The target is an MCBG-like protein from Sphingobacterium.

Target sequence: MDELVKQTISKVSFNSELQQIKEFYKCTFEYCDFQNAALVDMIFTDCQFKSCNLSNIKLQGTQLDHIVFQDCKMLGIQFNECSSFAFHIEVKNSTLDYASFFERNMKKFKFDQCSLQHVDFEKANLQQVIFKDCDFLRARFEQCNLEGCDFRTSVNIQLDPENNRMKKSKFESEQLPGLLSKYQLLID

Starting minibinder sequence: MKTADEIVKEFLTEVIEALDNDAPPATLRDLLPRAKQMIREYPRSRDRKSAFIYVEMIEERLAQ

Folding the sequences together gives this model.
Amino acid sequence: MDELVKQTISKVSFNSELQQIKEFYKCTFEYCDFQNAALVDMIFTDCQFKSCNLSNIKLQGTQLDHIVFQDCKMLGIQFNECSSFAFHIEVKNSTLDYASFFERNMKKFKFDQCSLQHVDFEKANLQQVIFKDCDFLRARFEQCNLEGCDFRTSVNIQLDPENNRMKKSKFESEQLPGLLSKYQLLID
Amino acid sequence: MKTADEIVKEFLTEVIEALDNDAPPATLRDLLPRAKQMIREYPRSRDRKSAFIYVEMIEERLAQ
């Protein structure tokens, strides 16, 4: 069996049977433990992951086409290693700390209530991304396209405006000191 | 000489770019029958299921 269609996979640890499946279409994974799993050269289309542990999964060559992650632990995932074709994800109420989106096109993605601490966004296209209620403690923003990106409601944003494209990006006034952090200002 | 998988992937890239850039309805009306024809011509291509998703997205956009 090399594909699954419209199945719910529940309370499963990653195993050799799942490793043989190359394509998942409209599947839902819930309460699964895939920590450190090698999800290499697979195709996920219109799938959902709910309450899963996906920390440090390997995604080399894997296609993530319209995937929703909700209530997931997603530590250290290198999304920069998956296929760039049709790459589209939405993430809700999840922790992605130490993940990488290096050089990824993420235009119009949505992150809602996510921990994004230490995430690498270097050279990412974040145009019109909505980061609702996210935590960016020590996230790296270098050479990003942030045009139209919405950071309102998020916390711990620190980035250099001269090193990123920021036209029409949205901030609350209280977030602006994080755009000046390299100058080590004393602000009362 | 392009394979079926390459032909499908190239066309879907055009569709994805049009949807991402909010292409006008006239563009989407041109793409929709071409997408449906591609699905019929290449029923075993690697990205055939992605094509179903994008046909649905075009149809939803045009219904608005």
């Amino acid at each position: 069996m090399d594909e699954l269609v419209k199945q719910t996979i529940s309370k499963v640890s990653f195993n050799s049977e799942l490793q043989q499946i190359k394509e998942f279409y409209k599947c839902t994974f819930e309460y699964c433990d895939f920590q450190n799993a090698a999800l290499v050269d697979m195709i996920f289309t219109d799938c959902q992951f709910k309450s899963c542990n996906l920390s440090n999964i390997k995604l080399q060559g894997t296609q993530l086409d319209h995937i929703v992650f909700q209530d997931c632990k997603m530590l250290g995932i290198q999304f920069n290693e998956c296929s760039s074709f049709a790459f589209h994800i939405e993430v809700k109420n999840s922790t992605l700390d130490y993940a990488s989106f290096f050089e990824r096109n993420m235009k119009k993605f949505k992150f809602d209530q996510c921990s994004l601490q230490h995430v690498d966004f270097e050279k990412a296209n974040l145009q019109q991304v909505i980061f609702k209620d996210c935590d960016f403690l020590r996230a790296r923003f270098e050479q990003c396209n942030l045009e139209g990106c919405d950071f309102r409601t998020s916390v711990n944003i620190q980035l250099d405006p001269e090193n990123n494209r920021m036209k029409k990006s949205k901030f609350e006034s209280e977030q602006l000191p994080g755009l000046l952090s390299k100058y080590q200002l004393l602000i009362d | 000489m392009k394979t079926a998988d390459e032909i499908v992937k190239e066309f879907l890239t055009e569709v994805i770019e049009a949807l991402d850039n909010d292409a006008p309805p006239a563009t989407l009306r041109d793409l929709l029958p071409r997408a449906k024809q591609m699905i019929r011509e290449y029923p075993r291509s690697r990205d055939r299921k992605s094509a179903f998703i994008y046909v649905e997205m075009i149809e939803e956009r045009l219904a608005q």

All structures and binding outcomes here are computed predictions, not measurements.

The first trial was S50D, in the binder's third helix, where S50 hydrogen-bonded to the target's Q63 and D65. The variant came out far behind the starting design in the prediction. It could not be placed reliably on the target, probably because aspartate put a negative charge beside the already negative D65. The starting design remained the parent, the best design so far on which each trial was built.

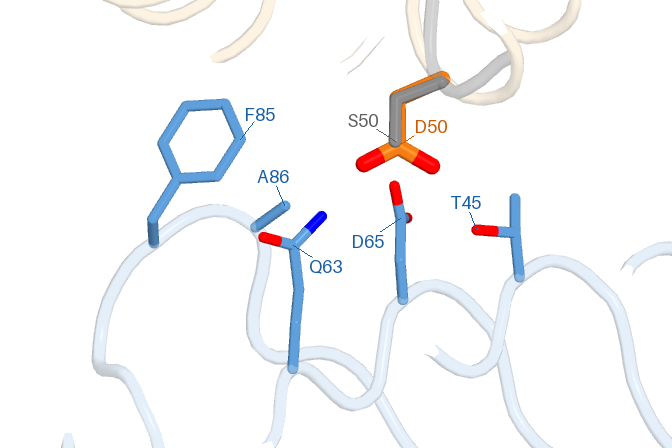
S50D, overlaid on the parent's pose near target Q63 and D65, with the old side chain in gray, the new one in orange and target residues in blue. Each close-up shows one of several predicted models, with close polar atoms joined by dashes; a bond that most other predictions lack is treated as absent in the text.

One turn along the helix, Y54F changed a tyrosine that hydrogen-bonded to target D65 and rested against both D65 and H66. The result was a predicted loss, with no dependable bound structure. Phenylalanine keeps the ring and lacks only the hydroxyl, which suggests that the hydrogen bond to D65 mattered.

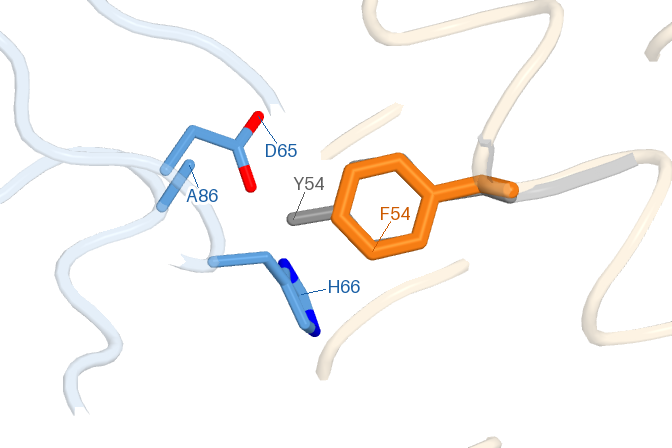
Y54F on the parent's pose, with target D65, H66 and A86.

I53L swapped one hydrophobic isomer for another at a binder position lying against target Y25, T45 and D46. This substitution came out ahead in the prediction and was carried forward. The leucine still touched T45 and D46 but traded Y25 for H66, while binder R48 gained a salt bridge to target E23. Leucine branches farther from the backbone and generally suits a helix better, so it may have helped this helix settle against the target.

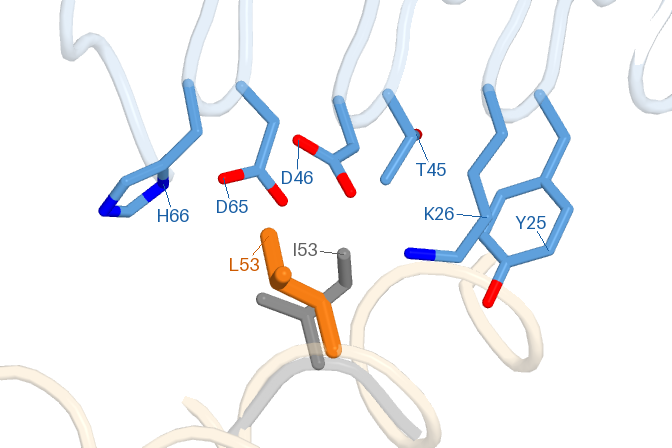
I53L among target Y25, T45, D46 and H66.

D22P/E56D altered two acidic binder residues. D22, in a loop, formed a salt bridge with target K108, while E56, in the third helix, paired with target K26 and sat near the like-charged D46. The predicted loss was large, and no clear binding arrangement emerged. Proline removes the charge that paired with K108, and the shorter aspartate may not reach K26, so either could have been responsible.

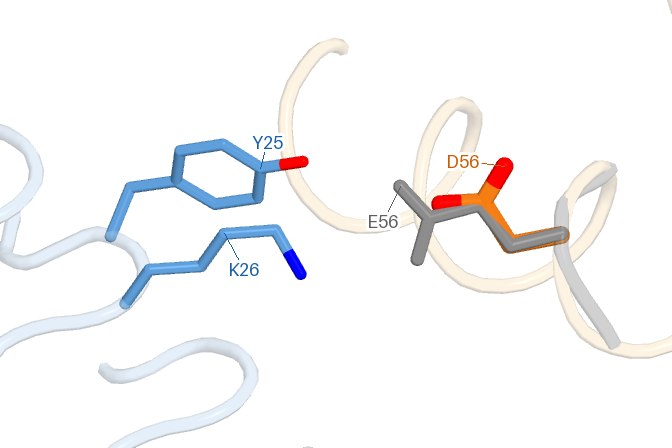
E56D on the parent's pose, beside target Y25 and K26.

Next came D47I, at a binder loop residue that hydrogen-bonded to target Q63 and leaned on F85. The prediction was essentially unchanged, and the parent stayed. Isoleucine kept the F85 contact but gave up the hydrogen bond, and binder R48 lost its salt bridges to target E3 and E23. A more hydrophobic partner for F85 may have offset those losses.

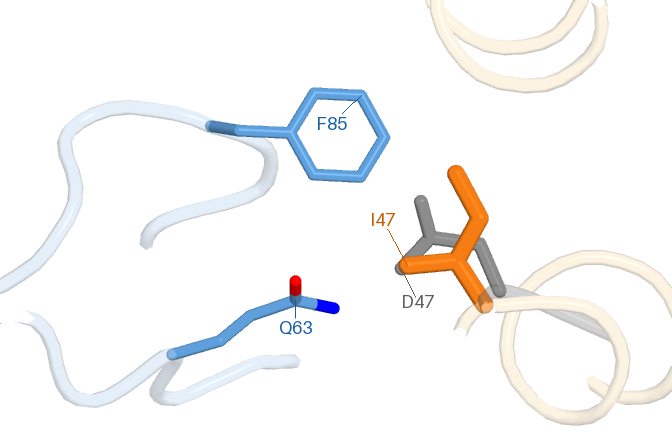
D47I with target Q63 and F85.

K49R replaced a lysine in the third helix that formed salt bridges with target E3 and E23 and lay against Y25. It brought a predicted gain and joined I53L in the parent. Arginine kept E3 and Y25, let go of E23 and added contact with target T45. Its broad, flat charged group probably covered these strand residues better, and neighboring binder R48 still paired with E23.

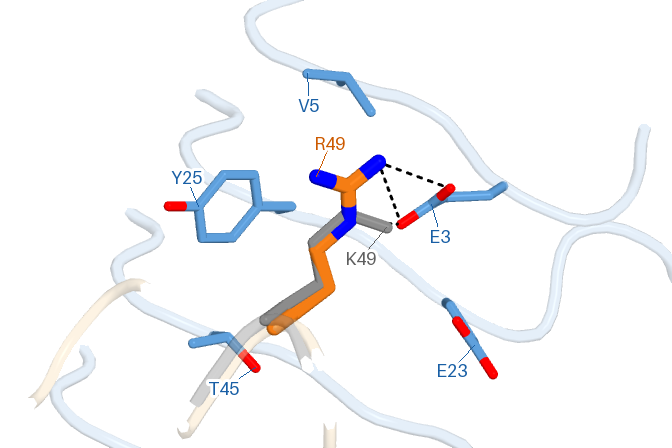
K49R near target E3, E23, Y25 and T45.

In the binder loop just before that helix, R46S shortened an arginine that rested on target I43. The variant was expected to be a much weaker binder, and its position on the target was uncertain. The long stem of arginine can serve as a packing surface, and serine was probably too short to supply one.

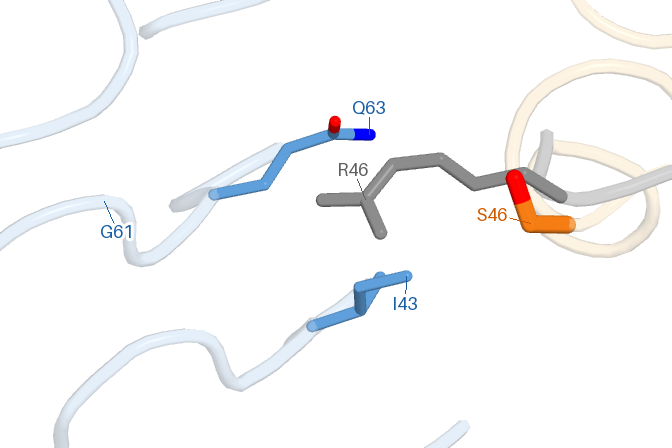
R46S on the parent's pose, with target I43, G61 and Q63.

R48Q put a neutral, polar side chain in place of the binder arginine that bridged target E3 and E23. A large predicted loss followed. Glutamine made no lasting contact with the target, suggesting that this acidic patch favors a positive partner. The same bridges had disappeared at no net cost with D47I in an earlier parent, however, so they may not be the whole explanation.

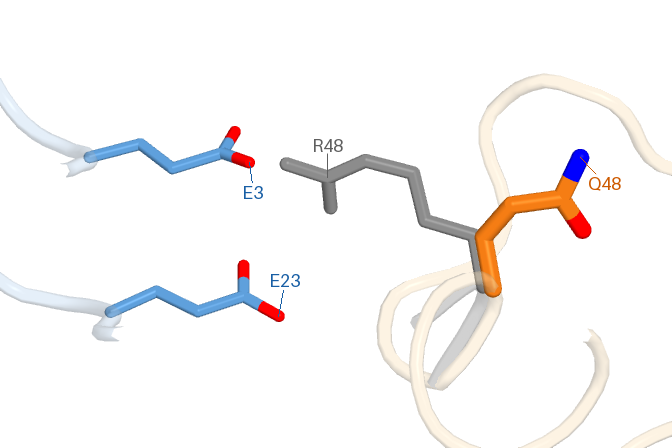
R48Q beside target E3 and E23.

I16L/D22N combined a change in the first helix, where I16 touched target F85 and A86, with a change to the loop aspartate paired with target K108. The pair fell far behind the parent in the prediction, leaving no trustworthy complex to inspect. Asparagine cannot form a salt bridge, and leucine may fit the hydrophobic patch differently, but the trial could not separate these effects.

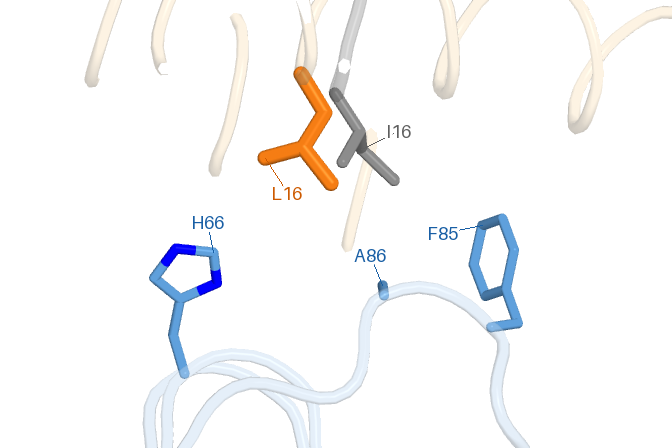
I16L with target H66, F85 and A86.

N21W/R48Q changed binder N21, which hydrogen-bonded to target K107 from the end of the first helix, along with the arginine that bridged E3 and E23. Predicted binding was much weaker. Tryptophan lay against K107 without the hydrogen bond, and Q48 again found no consistent partner. Since R48Q alone had caused a large loss, the trial showed only that N21W did not rescue it.

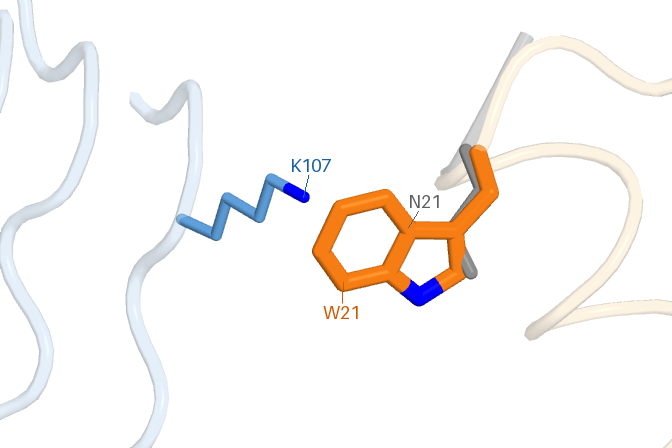
N21W next to target K107.

I16L/D47I brought together two substitutions around target F85. In the parent, both binder residues touched that ring, with I16 also reaching A86 and D47 hydrogen-bonding to Q63. The combination came out behind in the prediction. L16 kept A86 but lost F85, and I47 kept only F85. Elsewhere, binder Y54 lost contact with target H66, and binder R46 gained a hydrogen bond to the backbone of target D41. D47I had been neutral in an earlier parent, making I16L the likelier cause, though it was never tested alone.

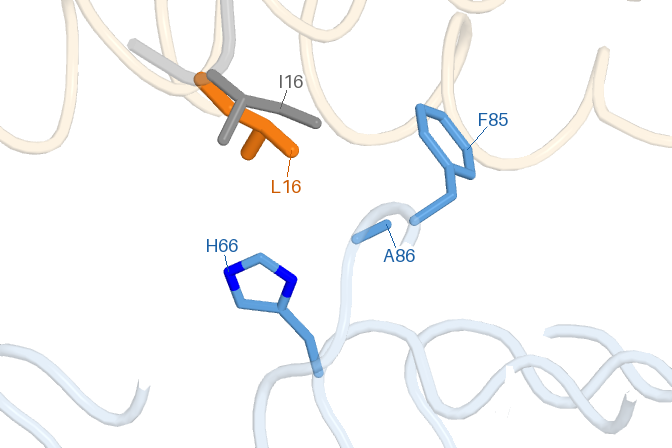
I16L, from the I16L/D47I pair, near target H66, F85 and A86.

S50M returned to the binder serine that hydrogen-bonded to target Q63 and D65. It produced a large predicted loss, and the binder had no well-defined placement. Methionine is uncharged, so repulsion cannot account for both results at this position. More likely, the site needs a small side chain with a hydroxyl, which neither aspartate nor methionine offers.

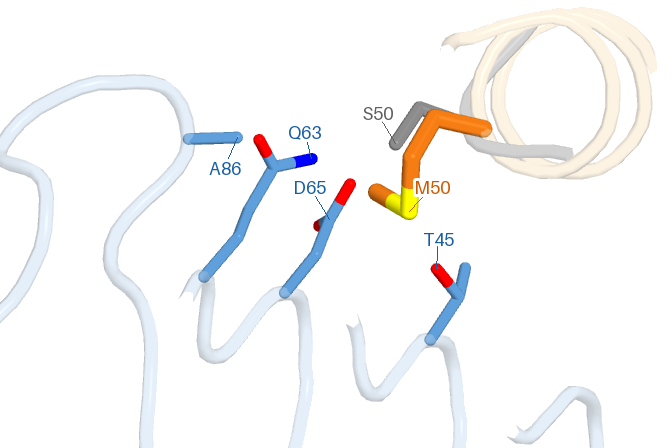
S50M on the parent's pose, among target T45, Q63, D65 and A86.

With L53Q, an amide replaced the binder leucine that sat against target T45, D46 and H66. This variant landed far behind in the prediction, and its contacts could not be assigned reliably. Glutamine is similar in size but polar. Taken with the advantage of leucine over isoleucine, this suggests that both hydrophobicity and shape count here.

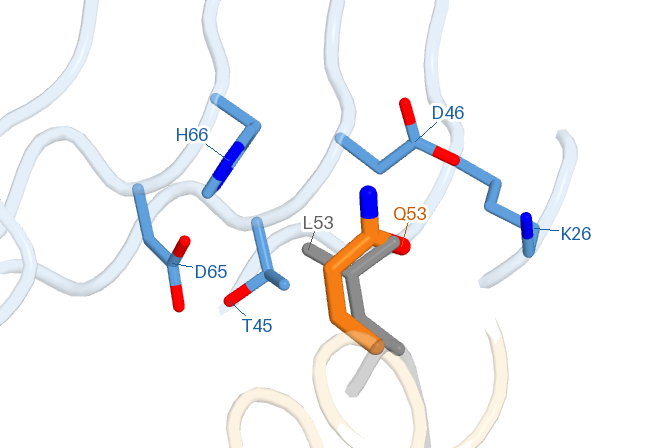
L53Q with target T45, D46 and H66.

M57L changed a methionine farther along the third helix that also touched target H66. The variant came out level with the parent in the prediction and was not kept. Leucine maintained the H66 contact, apparently serving as well as methionine as a medium-sized hydrophobic partner.

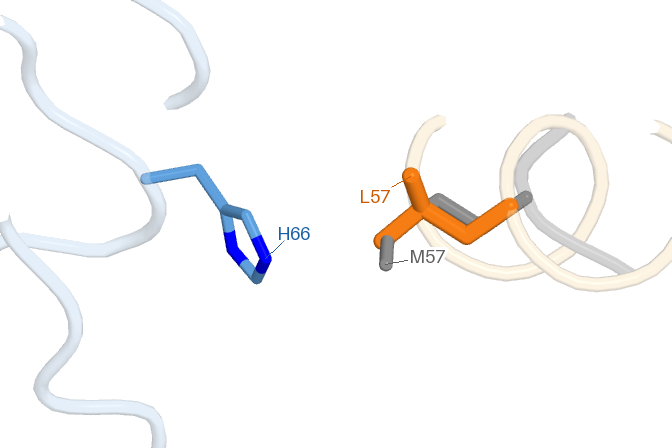
M57L beside target H66.

M57F placed an aromatic ring at that same binder position facing H66. The computed outcome was a large loss. The binder adopted a different pose, with F57 against target Y98 and H118. The rigid, bulkier ring may not have fitted the space that accommodated methionine and leucine.

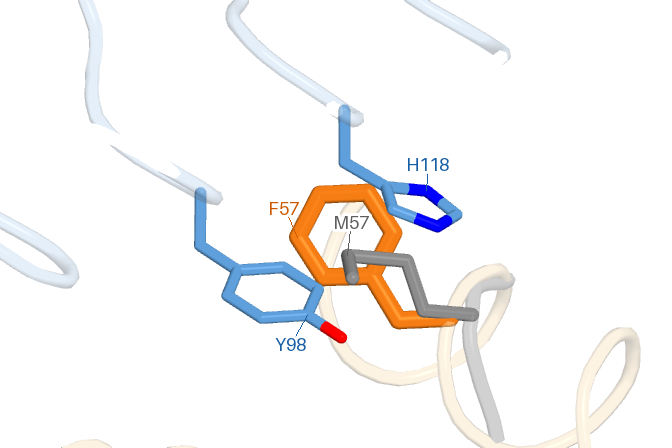
M57F with target Y98 and H118, the parent overlaid on the variant's pose.

P24S changed a binder loop proline that had no persistent contact with the target. Predicted binding stayed about the same, and the parent was retained. Serine did not engage the target either, and the loop seemed not to depend on the rigidity of proline.

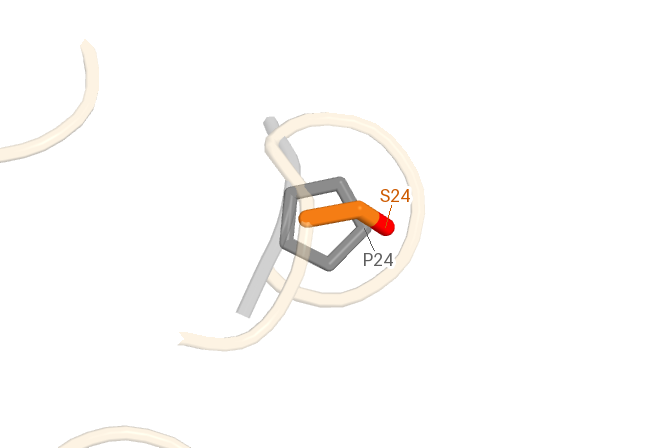
P24S, with no target residue close enough to draw.

D20E/D47F replaced two binder aspartates. D20, in the first helix, made a backbone hydrogen bond to target K108, while D47 hydrogen-bonded to Q63 and touched F85. The variant was expected to be a stronger binder and became the parent. E20 kept the backbone bond, added a hydrogen bond to target N105 and lay along K107, plausibly thanks to its extra reach. F47 gave up the hydrogen bond but packed against both Q63 and F85, where isoleucine had reached only F85. Either substitution, or both, could have supplied the gain.

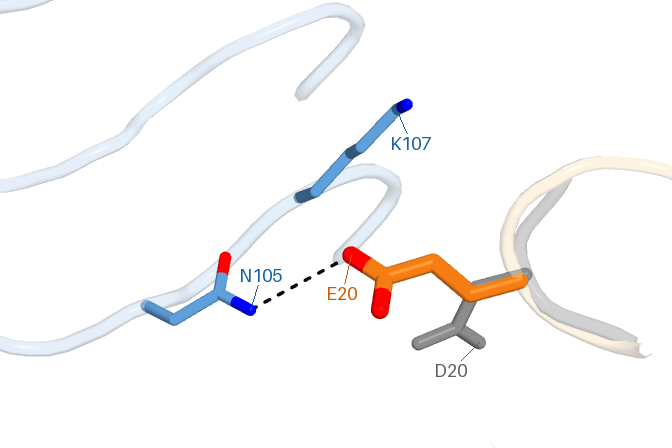
D20E near target N105 and K107.

That variant, carrying D20E/D47F/K49R/I53L, was the best of the series. It came out far ahead of the starting design in the prediction, with a confidently modelled interface.

Final sequence: MKTADEIVKEFLTEVIEALENDAPPATLRDLLPRAKQMIREYPRSRFRRSAFLYVEMIEERLAQ

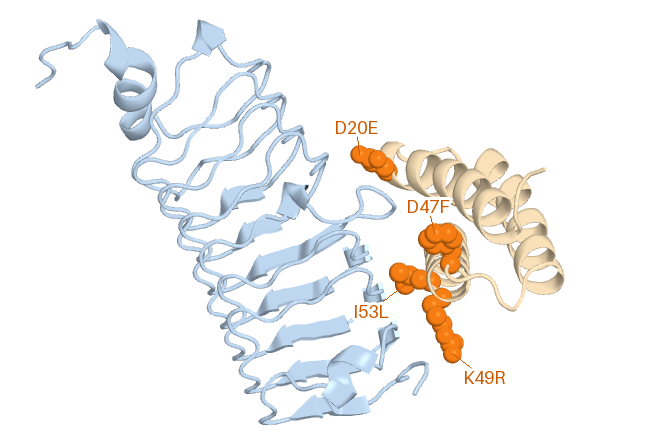
The final complex, with the target in pale blue, the binder in pale orange and side chains that differ from the start as orange spheres.

Against this target, the predictions favor a third helix that combines precise hydrogen bonds with well-fitted packing. That means a small serine at binder position 50 for target Q63 and D65, a tyrosine at 54 with its hydroxyl on D65, and a leucine at 53 against T45, D46 and H66. Position 57 accepts methionine or leucine. Arginines are favored at 48, facing target E3 and E23, at 49, reaching E3, Y25 and T45, and at 46 in the preceding loop, resting on I43.

Across the rest of the interface, the favored design surrounds target F85 with binder K9, L12, I16 and F47, and meets target N105, K107 and K108 with binder E20, N21 and D22. The support for I16, E20, D22, F47 and E56 comes from paired substitutions, so their individual value is less certain. The predictions argue against a charged or larger residue at 50, a polar one at 53, removing the hydroxyl at 54, an aromatic ring at 57, shortening R46 or neutralizing R48.